A nanobody against the methyltransferase RsmD

A tyrosine was the only aromatic residue in the target's binding site, a largely helical surface where it lay among aliphatic side chains, serines and acidic groups. The target was the 16S rRNA (guanine(966)-N(2))-methyltransferase RsmD from unclassified Betaproteobacteria, and the binder was a nanobody (VHH). All structures and outcomes described here were predicted by computation, and none came from an experiment.

Target sequence: MVRIIAGRWKRKQLIVLDKKNLRPTPSKIRETLFNWLTLRLDLSSALVLDLFCGSGALGIEAASRGAKQVNFIDSDQKVVDQLNYFIEGLGNPKNIKTYCKEAIEWLKLNQNAKFDLVFLDPPFESSLITETLPILYNQVNYNGYIYVEYDKEMNSLFDSIGFEVVRVGKSGAVRYCLITKK

Starting nanobody: QVQLVESGGGLVQTGGSLRLSCAASGRTSKLLVMGWFRQAPGKEREFVSSIIFINNLTFYANSVKGRFTISRDNAKNTVYLQMNSLKAEDTAVYYCAAFAIIKGKDGPGYLREYWGQGTQVTVSS

This is the structural model for those sequences.
């Protein structure tokens, strides 16, 4: 169970499917992220993408805090169905859209879509961060941000694909950061 | 395995030019990006320039913009760094770097970093 921290859906609970690859971002990390964003991004005007959304904890938090639009992407239909069930309970807000599709395929099919905030939290020990970031470069607005969860040092890669690290944190083996276009 | 071999370094006067080359050999079909980093004595290694293989986008550190140009020869798996209007602060060992995704037969992919041995660039007045 994951609780929404702030905004119009504060204290509502997301149900987390018991699946091997689902690990919702802990509430302490989510609070830290949105504190980082407070001075950097006006959520009320922000187009948000939750690329490997899982339970939707990150994207729903952004929507609860007033994001203009949030798109949720996950390749697992059961994950998307559970998220849709939760969204129906919120009254089917018009600023939320969900897609059952692989993230890279979705990005390629939607090349003209641009975002102000992207959550990039794929399964650990995969190559998906490194496959996705070069594509995202052209789909994130200047002065936009990507939030990345990862498990090993990646600063040389971020530099090499045109991103700079704005904030970084660590909790156990999990690293997380906010990056932006140089 | 990918091997990177730099060439083209040397001694040059302020305002001069050099062209660095980095030839990649081995399993090069999975290369995502190649680029250049440099390290001056007593300093940390810093990013200089890169080129993304899928779309040929190029990136430059602010300190070299307008003076350095990265380019690629697809047929030879080689990247070049044309360095013009060289300054004393450009003196460093220049390292070629490459990043690749290596997938096993039925296993997950890995990010692999490859680095050359470096080539010295010295800019004197």
């Amino acid at each position: 169970m994951v609780r929404i921290i702030a905004g119009r859906w504060k204290r509502k609970q997301l149900i987390v499917l018991d699946k091997k690859n689902l690990r919702p971002t802990p509430s302490k990390i989510r609070e830290t992220l949105f504190n980082w964003l407070t001075l950097r991004l006006d959520l009320s005007s922000a187009l948000v993408l939750d690329l490997f959304c899982g339970s939707g904890a990150l994207g729903i938090e952004a929507a609860s805090r007033g994001a203009k639009q949030v798109n949720f992407i996950d390749s697992d239909q059961k994950v998307v169905d559970q998220l849709n069930y939760f969204i129906e309970g919120l009254g089917n807000p018009k600023n939320i859209k969900t897609y059952c599709k692989e993230a890279i395929e979705w990005l390629k099919l939607n090349q003209n879509a641009k975002f102000d905030l992207v959550f990039l939290d794929p399964p650990f020990e995969s190559s998906l961060i490194t496959e996705t970031l070069p594509i995202l470069y052209n789909q994130v607005n200047y002065n936009g941000y990507i939030y990345v969860e990862y498990d090993k040092e990646m600063n040389s890669l971020f530099d090499s694909i045109g991103f700079e690290v704005v904030r970084v944190g660590k909790s156990g083996a999990v690293r997380y950061c906010l990056i932006t276009k140089k | 395995q990918v091997q990177l071999v730099e060439s083209g370094g040397g001694l040059v006067q302020t305002g001069g030019s050099l062209r660095l080359s980095c030839a990649a050999s081995g399993r090069t079909s999975k290369l995502l990006v190649m680029g250049w980093f440099r390290q001056a004595p007593g300093k940390e290694r810093e990013f200089v320039s890169s080129i993304i293989f899928i779309n040929n986008l190029t990136f430059y550190a602010n300190s070299v913009k307008g003076r350095f140009t990265i380019s690629r020869d697809n047929a030879k798996n080689t990247v070049y760094l044309q360095m013009n209007s060289l300054k004393a602060e450009d003196t460093a060992v220049y390292y070629c770097a490459a990043f690749a995704i290596i997938k096993g037969k039925d296993g997950p992919g890995y990010l692999r970093e490859y680095w050359g041995q470096g080539t010295q660039v010295t800019v004197s007045s």

Residues are numbered sequentially along each chain, with no antibody numbering scheme. At the start, the binder's framework residues F37 and F47 lay against the target's S156, D159 and S160. CDR2 reached the target's Y137 and S160 through G162, CDR1 met P134 and S160, and CDR3 extended from S160 to S127. Each design was made from the baseline, meaning the best design up to that point, and compared with it. All substitutions were in the binder.

The first design, L32I in CDR1, was predicted to bind more tightly. Leucine had rested on the target's P134, whereas isoleucine rested on T130. Isoleucine branches closer to the backbone, which may have placed its hydrophobic bulk better against the threonine's methyl group. L32I entered the baseline.

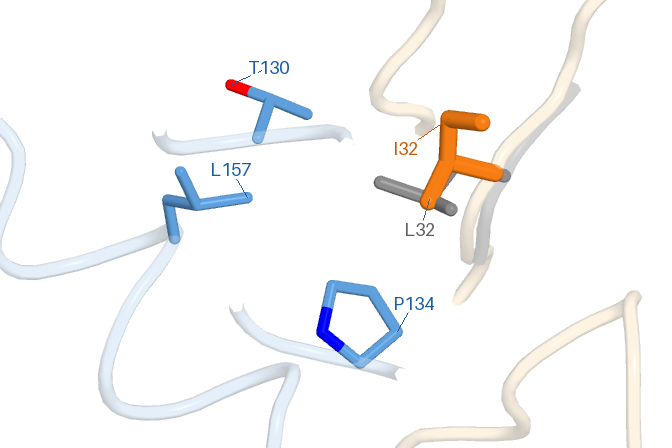
L32I beside the target's T130, P134 and L157, with the old side chain in gray, the new one in orange and target residues in blue. Each close-up shows one of several predicted models, with close polar atoms joined by dashes; the discussion ignores those that don't recur across predictions.

With S50G in CDR2, the modelled interface deteriorated sharply. The serine had sat against the target's S160 and formed a hydrogen bond to its backbone, while glycine only grazed that residue. Removing the side chain probably cost both a polar anchor and a close fit. The binder kept S50.

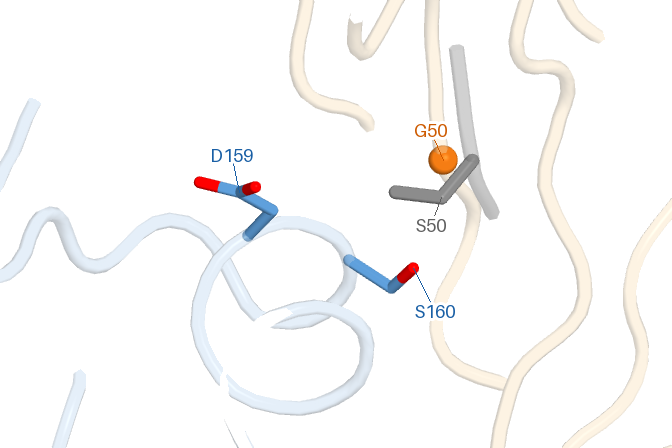
S50G with the target's D159 and S160.

Combining V33Y in CDR1 with Y110F in CDR3 was predicted to impair binding severely. Valine had been in contact with the target's S160, and the tyrosine at binder position 110 had only brushed S127. The new design could not be placed on the target with confidence, leaving no reliable contacts to compare. A large ring crowding the valine's space was a plausible cause, but the substitutions were not tested separately. Both were dropped.

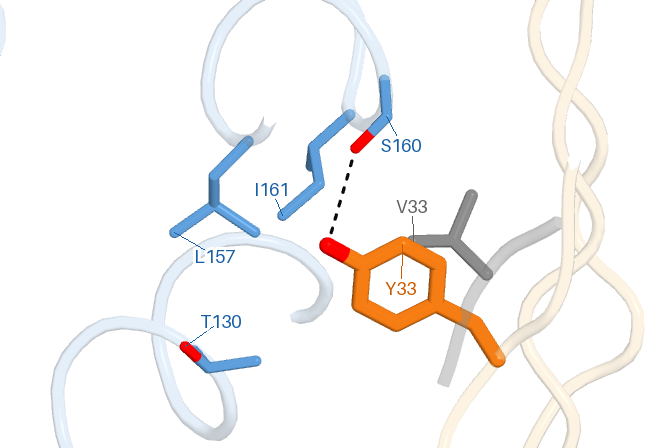
V33Y among the target's T130, L157, S160 and I161.

The modelled interface improved with I54F in CDR2 and P108R in CDR3. The isoleucine had made marginal contact with the target's P134 and I135, and the proline with E125. Neither replacement touched the target consistently in this design, so the contacts did not explain the gain. Both substitutions were carried forward.

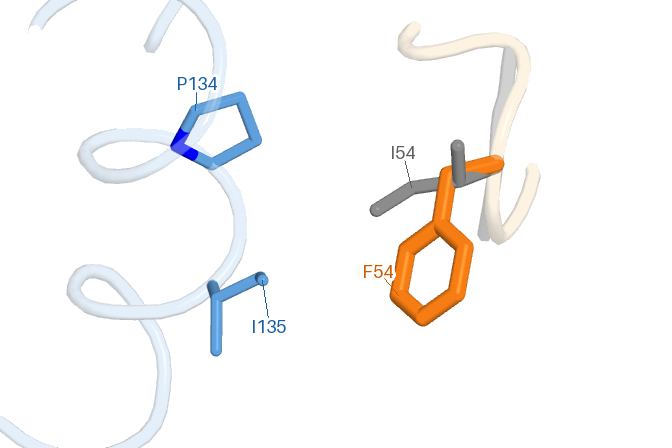
I54F near the target's P134 and I135.

F59R in CDR2 gave a design predicted to bind far more weakly. The phenylalanine had lain against the target's Y137, I161 and G162, a patch well suited to a flat, nonpolar ring. With arginine, no dependable binding arrangement emerged. A flexible, charged side chain was presumably a poor cover for that surface, and F59 stayed.

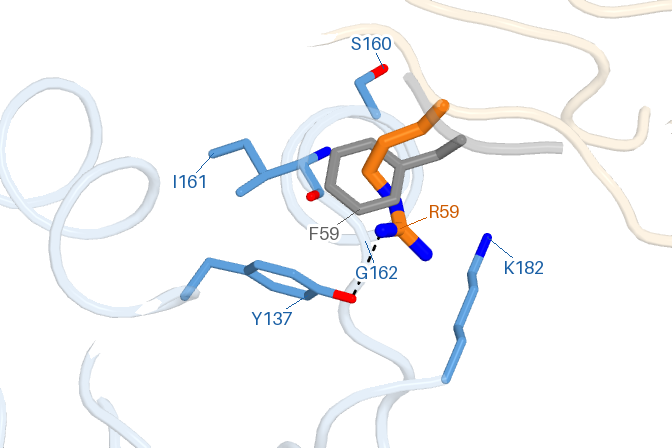
F59R with the target's Y137, S160, I161, G162 and K182.

Two CDR3 substitutions, I102E and L111F, were together predicted to improve binding. Binder position 102 had no consistent contact before or after. At position 111, leucine had met the target's T130, and phenylalanine also reached K152, M154 and L157. Meanwhile the binder's I101 lost contact with T130, and its R112 came near the similarly charged target K152. The loop appeared to have settled differently, but the gain could not be assigned to either substitution. The pair joined the baseline.

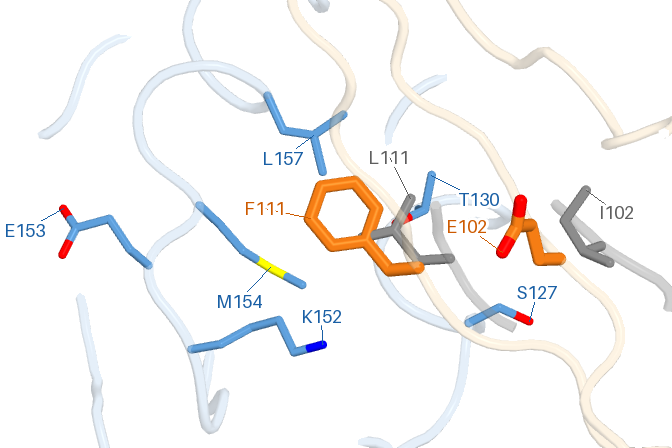
L111F and I102E, shown with the target's S127, T130, K152, E153, M154 and L157.

Pairing F59L with the reversion F111L made the modelled interface deteriorate greatly. Leucine at binder position 59 still touched the target's Y137 and I161 but no longer G162. Leucine at 111 retained only T130, and the binder's R112 moved away from target K152. Because L111 had served in earlier baselines and F59R had also fared badly, losing the ring at 59 was the likelier cause, although this design did not isolate it. The baseline was unchanged.

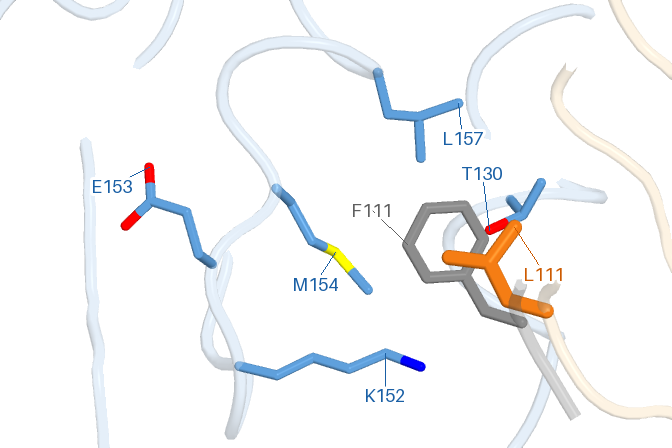
F111L with the target's T130, K152, E153, M154 and L157.

D106S in CDR3 left predicted binding about the same. Neither aspartate nor serine engaged the target steadily, which suggested that the charge at this position mattered little to the interface. The substitution was not kept.

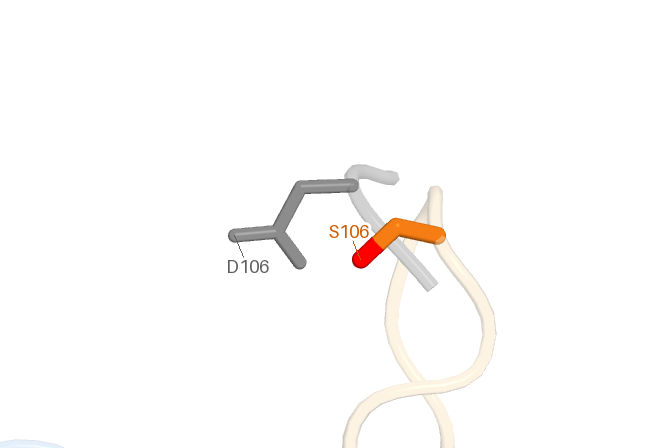
D106S, with no target residue close enough to be drawn.

G109P, also in CDR3, made no appreciable difference to the modelled interface. Glycine had skimmed the target's E125, S126 and S127, and proline skimmed only the serines. This lightly engaged stretch apparently tolerated a stiffer backbone without profiting from it. The baseline retained G109.

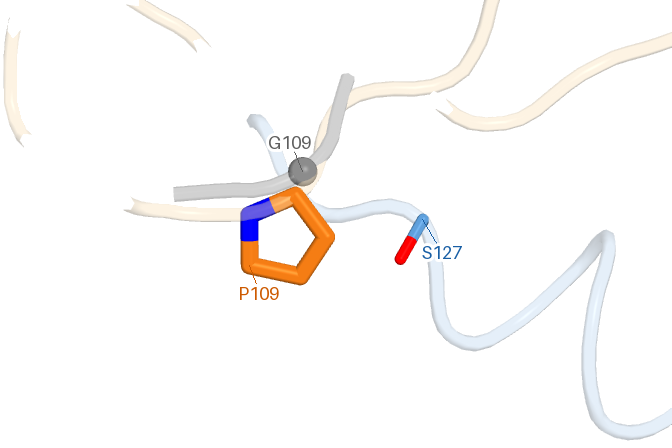
G109P next to the target's S127.

The design carrying I32E and I52V was predicted to bind much more weakly. Glutamate kept the isoleucine's contact with the target's T130 but brought a negative charge close to E131. In CDR2, valine at position 52 met the target's P134, where isoleucine had met I161. The binder's V33 also lost contact with S160, and its F54, which by then rested on the target's P134, moved to the target's K108. Charge repulsion and disturbed packing could each have contributed. Neither substitution was adopted.

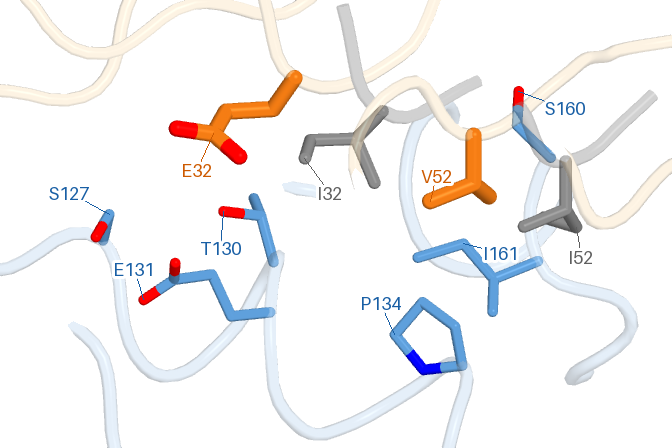
I32E and I52V with the target's S127, T130, E131, P134, S160 and I161.

With G109D and Y110D, predicted binding was essentially unchanged. Aspartate at binder position 109 replaced glycine's glancing contacts with an approach to the target's acidic E131. At 110, the tyrosine had come to lie against the target's E125, while aspartate only brushed E125 and S127. The pair's tolerance of added negative charge suggested that this part of the loop was exposed or adaptable. The baseline stood.

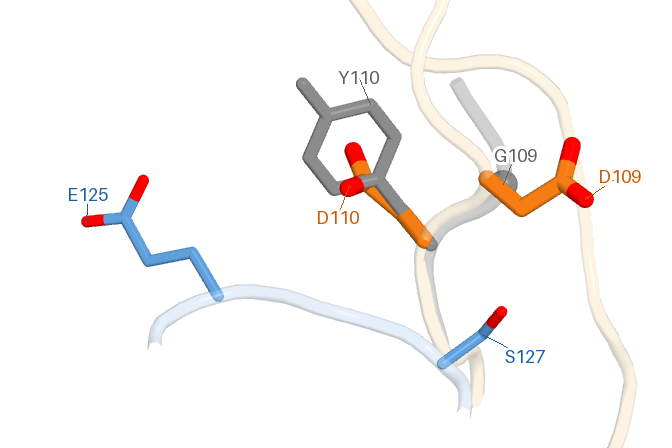
G109D and Y110D near the target's E125 and S127.

S50T together with I52L was predicted to impair binding greatly. Threonine preserved both the serine's contact with the target's S160 and its hydrogen bond to that backbone. Leucine at 52 met the target's P134 in place of I161, as valine had. Keeping the hydrogen bond was therefore not enough. The extra methyl group at 50 or the altered branching at 52 may have spoiled the fit, but the contacts did not settle the cause. Both were discarded.

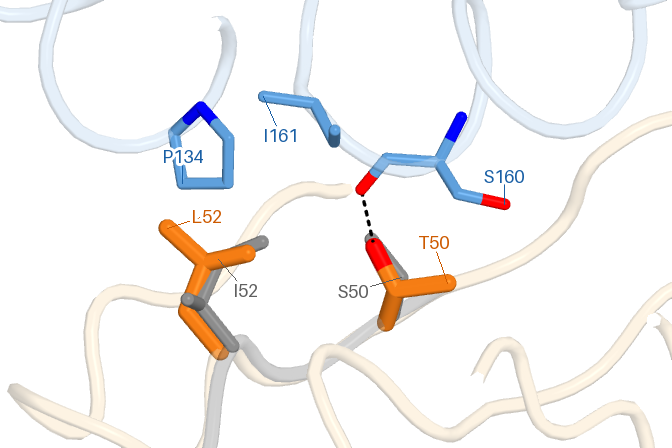
I52L and S50T with the target's P134, S160 and I161.

The modelled interface deteriorated with I101L and Y110K in CDR3. Leucine kept the isoleucine's contacts with the target's S127 and E131 and added T130. Lysine gave up the tyrosine's contact with E125 and merely grazed S127, forming no salt bridge despite the nearby glutamates. The binder's R112 also drew away from target K152. Since tyrosine had been dispensable in the aspartate pair, its loss alone was an unconvincing explanation, and the cause remained unclear. The binder kept I101 and Y110.

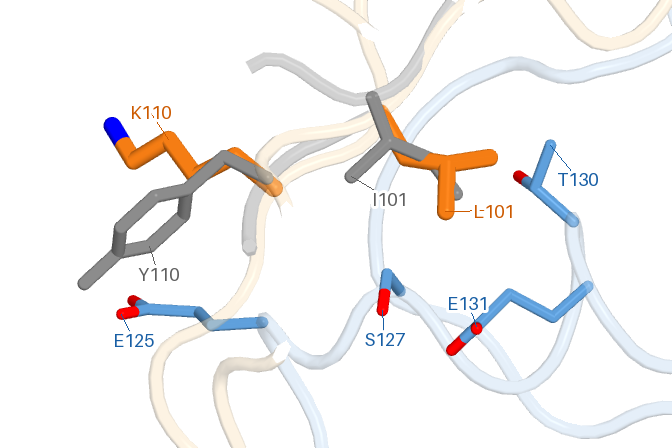
I101L and Y110K with the target's E125, S127, T130 and E131.

The F111G design was predicted to bind more tightly. Phenylalanine's packing against the target's T130, K152, M154 and L157 gave way to a hydrogen bond from the glycine backbone to K152. The binder's I101 regained T130, while its I52 lost contact with I161. Glycine may have let the loop approach more closely and present its backbone, outweighing the lost hydrophobic surface. The result also cautioned against crediting the ring for the earlier gain, or blaming the I161 contact alone for the setbacks involving position 52. G111 entered the baseline.

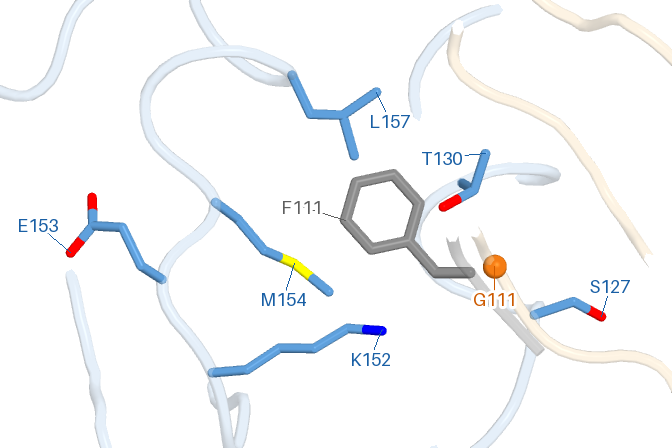
F111G with the target's S127, T130, K152, E153, M154 and L157.

F99Q in CDR3 was predicted to leave binding much as it was. Phenylalanine had covered the target's S156, L157 and S160, whereas glutamine touched only L157. The ring's broader coverage evidently added little in the model. F99 was retained.

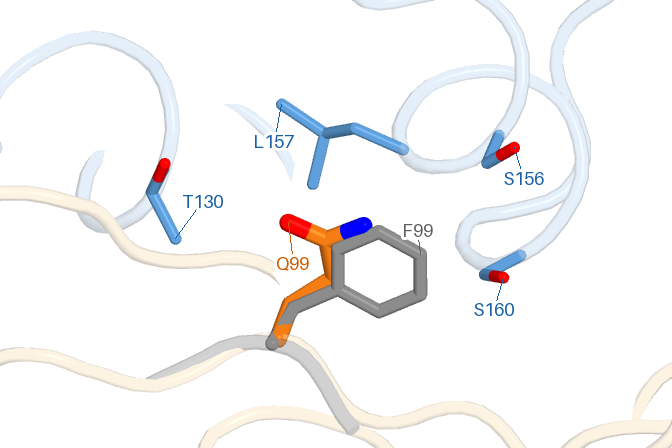
F99Q with the target's T130, S156, L157 and S160.

The best design overall was therefore the one produced by F111G. It differed from the start by L32I, I54F, I102E, P108R and L111G, and was predicted to bind far more tightly, with a confidently modelled interface. In that model, the binder's I52 lay on the target's P134, F54 lay on P134 and I135, and the backbone of G109 formed a hydrogen bond with the backbone of target S127.

Final nanobody: QVQLVESGGGLVQTGGSLRLSCAASGRTSKLIVMGWFRQAPGKEREFVSSIIFFNNLTFYANSVKGRFTISRDNAKNTVYLQMNSLKAEDTAVYYCAAFAIEKGKDGRGYGREYWGQGTQVTVSS

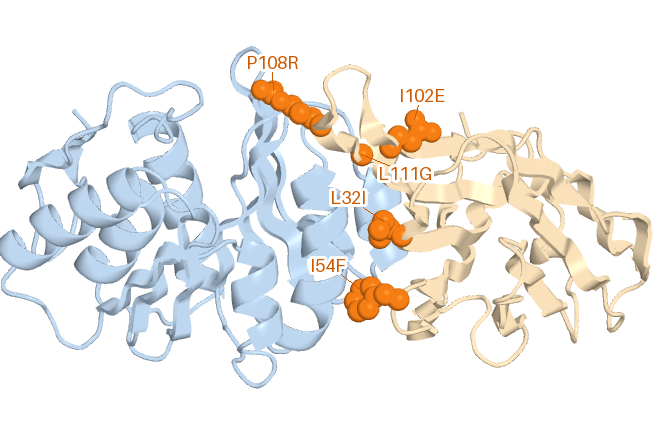
The final complex, with the target in pale blue, the binder in pale orange and side chains that differ from the start as orange spheres.

For this target, the predictions favored a binder with an aromatic ring at position 59 over the target's Y137, I161 and G162, and a serine at 50 bonded to the backbone of target S160. They favored isoleucine at 32 against target T130, and glycine at 111, with its backbone bonded to target K152. Binder V33, I52 and I101 were best left as branched hydrophobic residues, though that evidence came only from paired substitutions. Binder F37, F47 and L57 also lined the interface but were never varied, while positions 99, 106 and 109 tolerated the replacements tried. The predictions argued against arginine at 59 and glycine at 50 and, less certainly, against leucine at 59, a bulky residue at 33 or an acid at 32 beside the target's E131.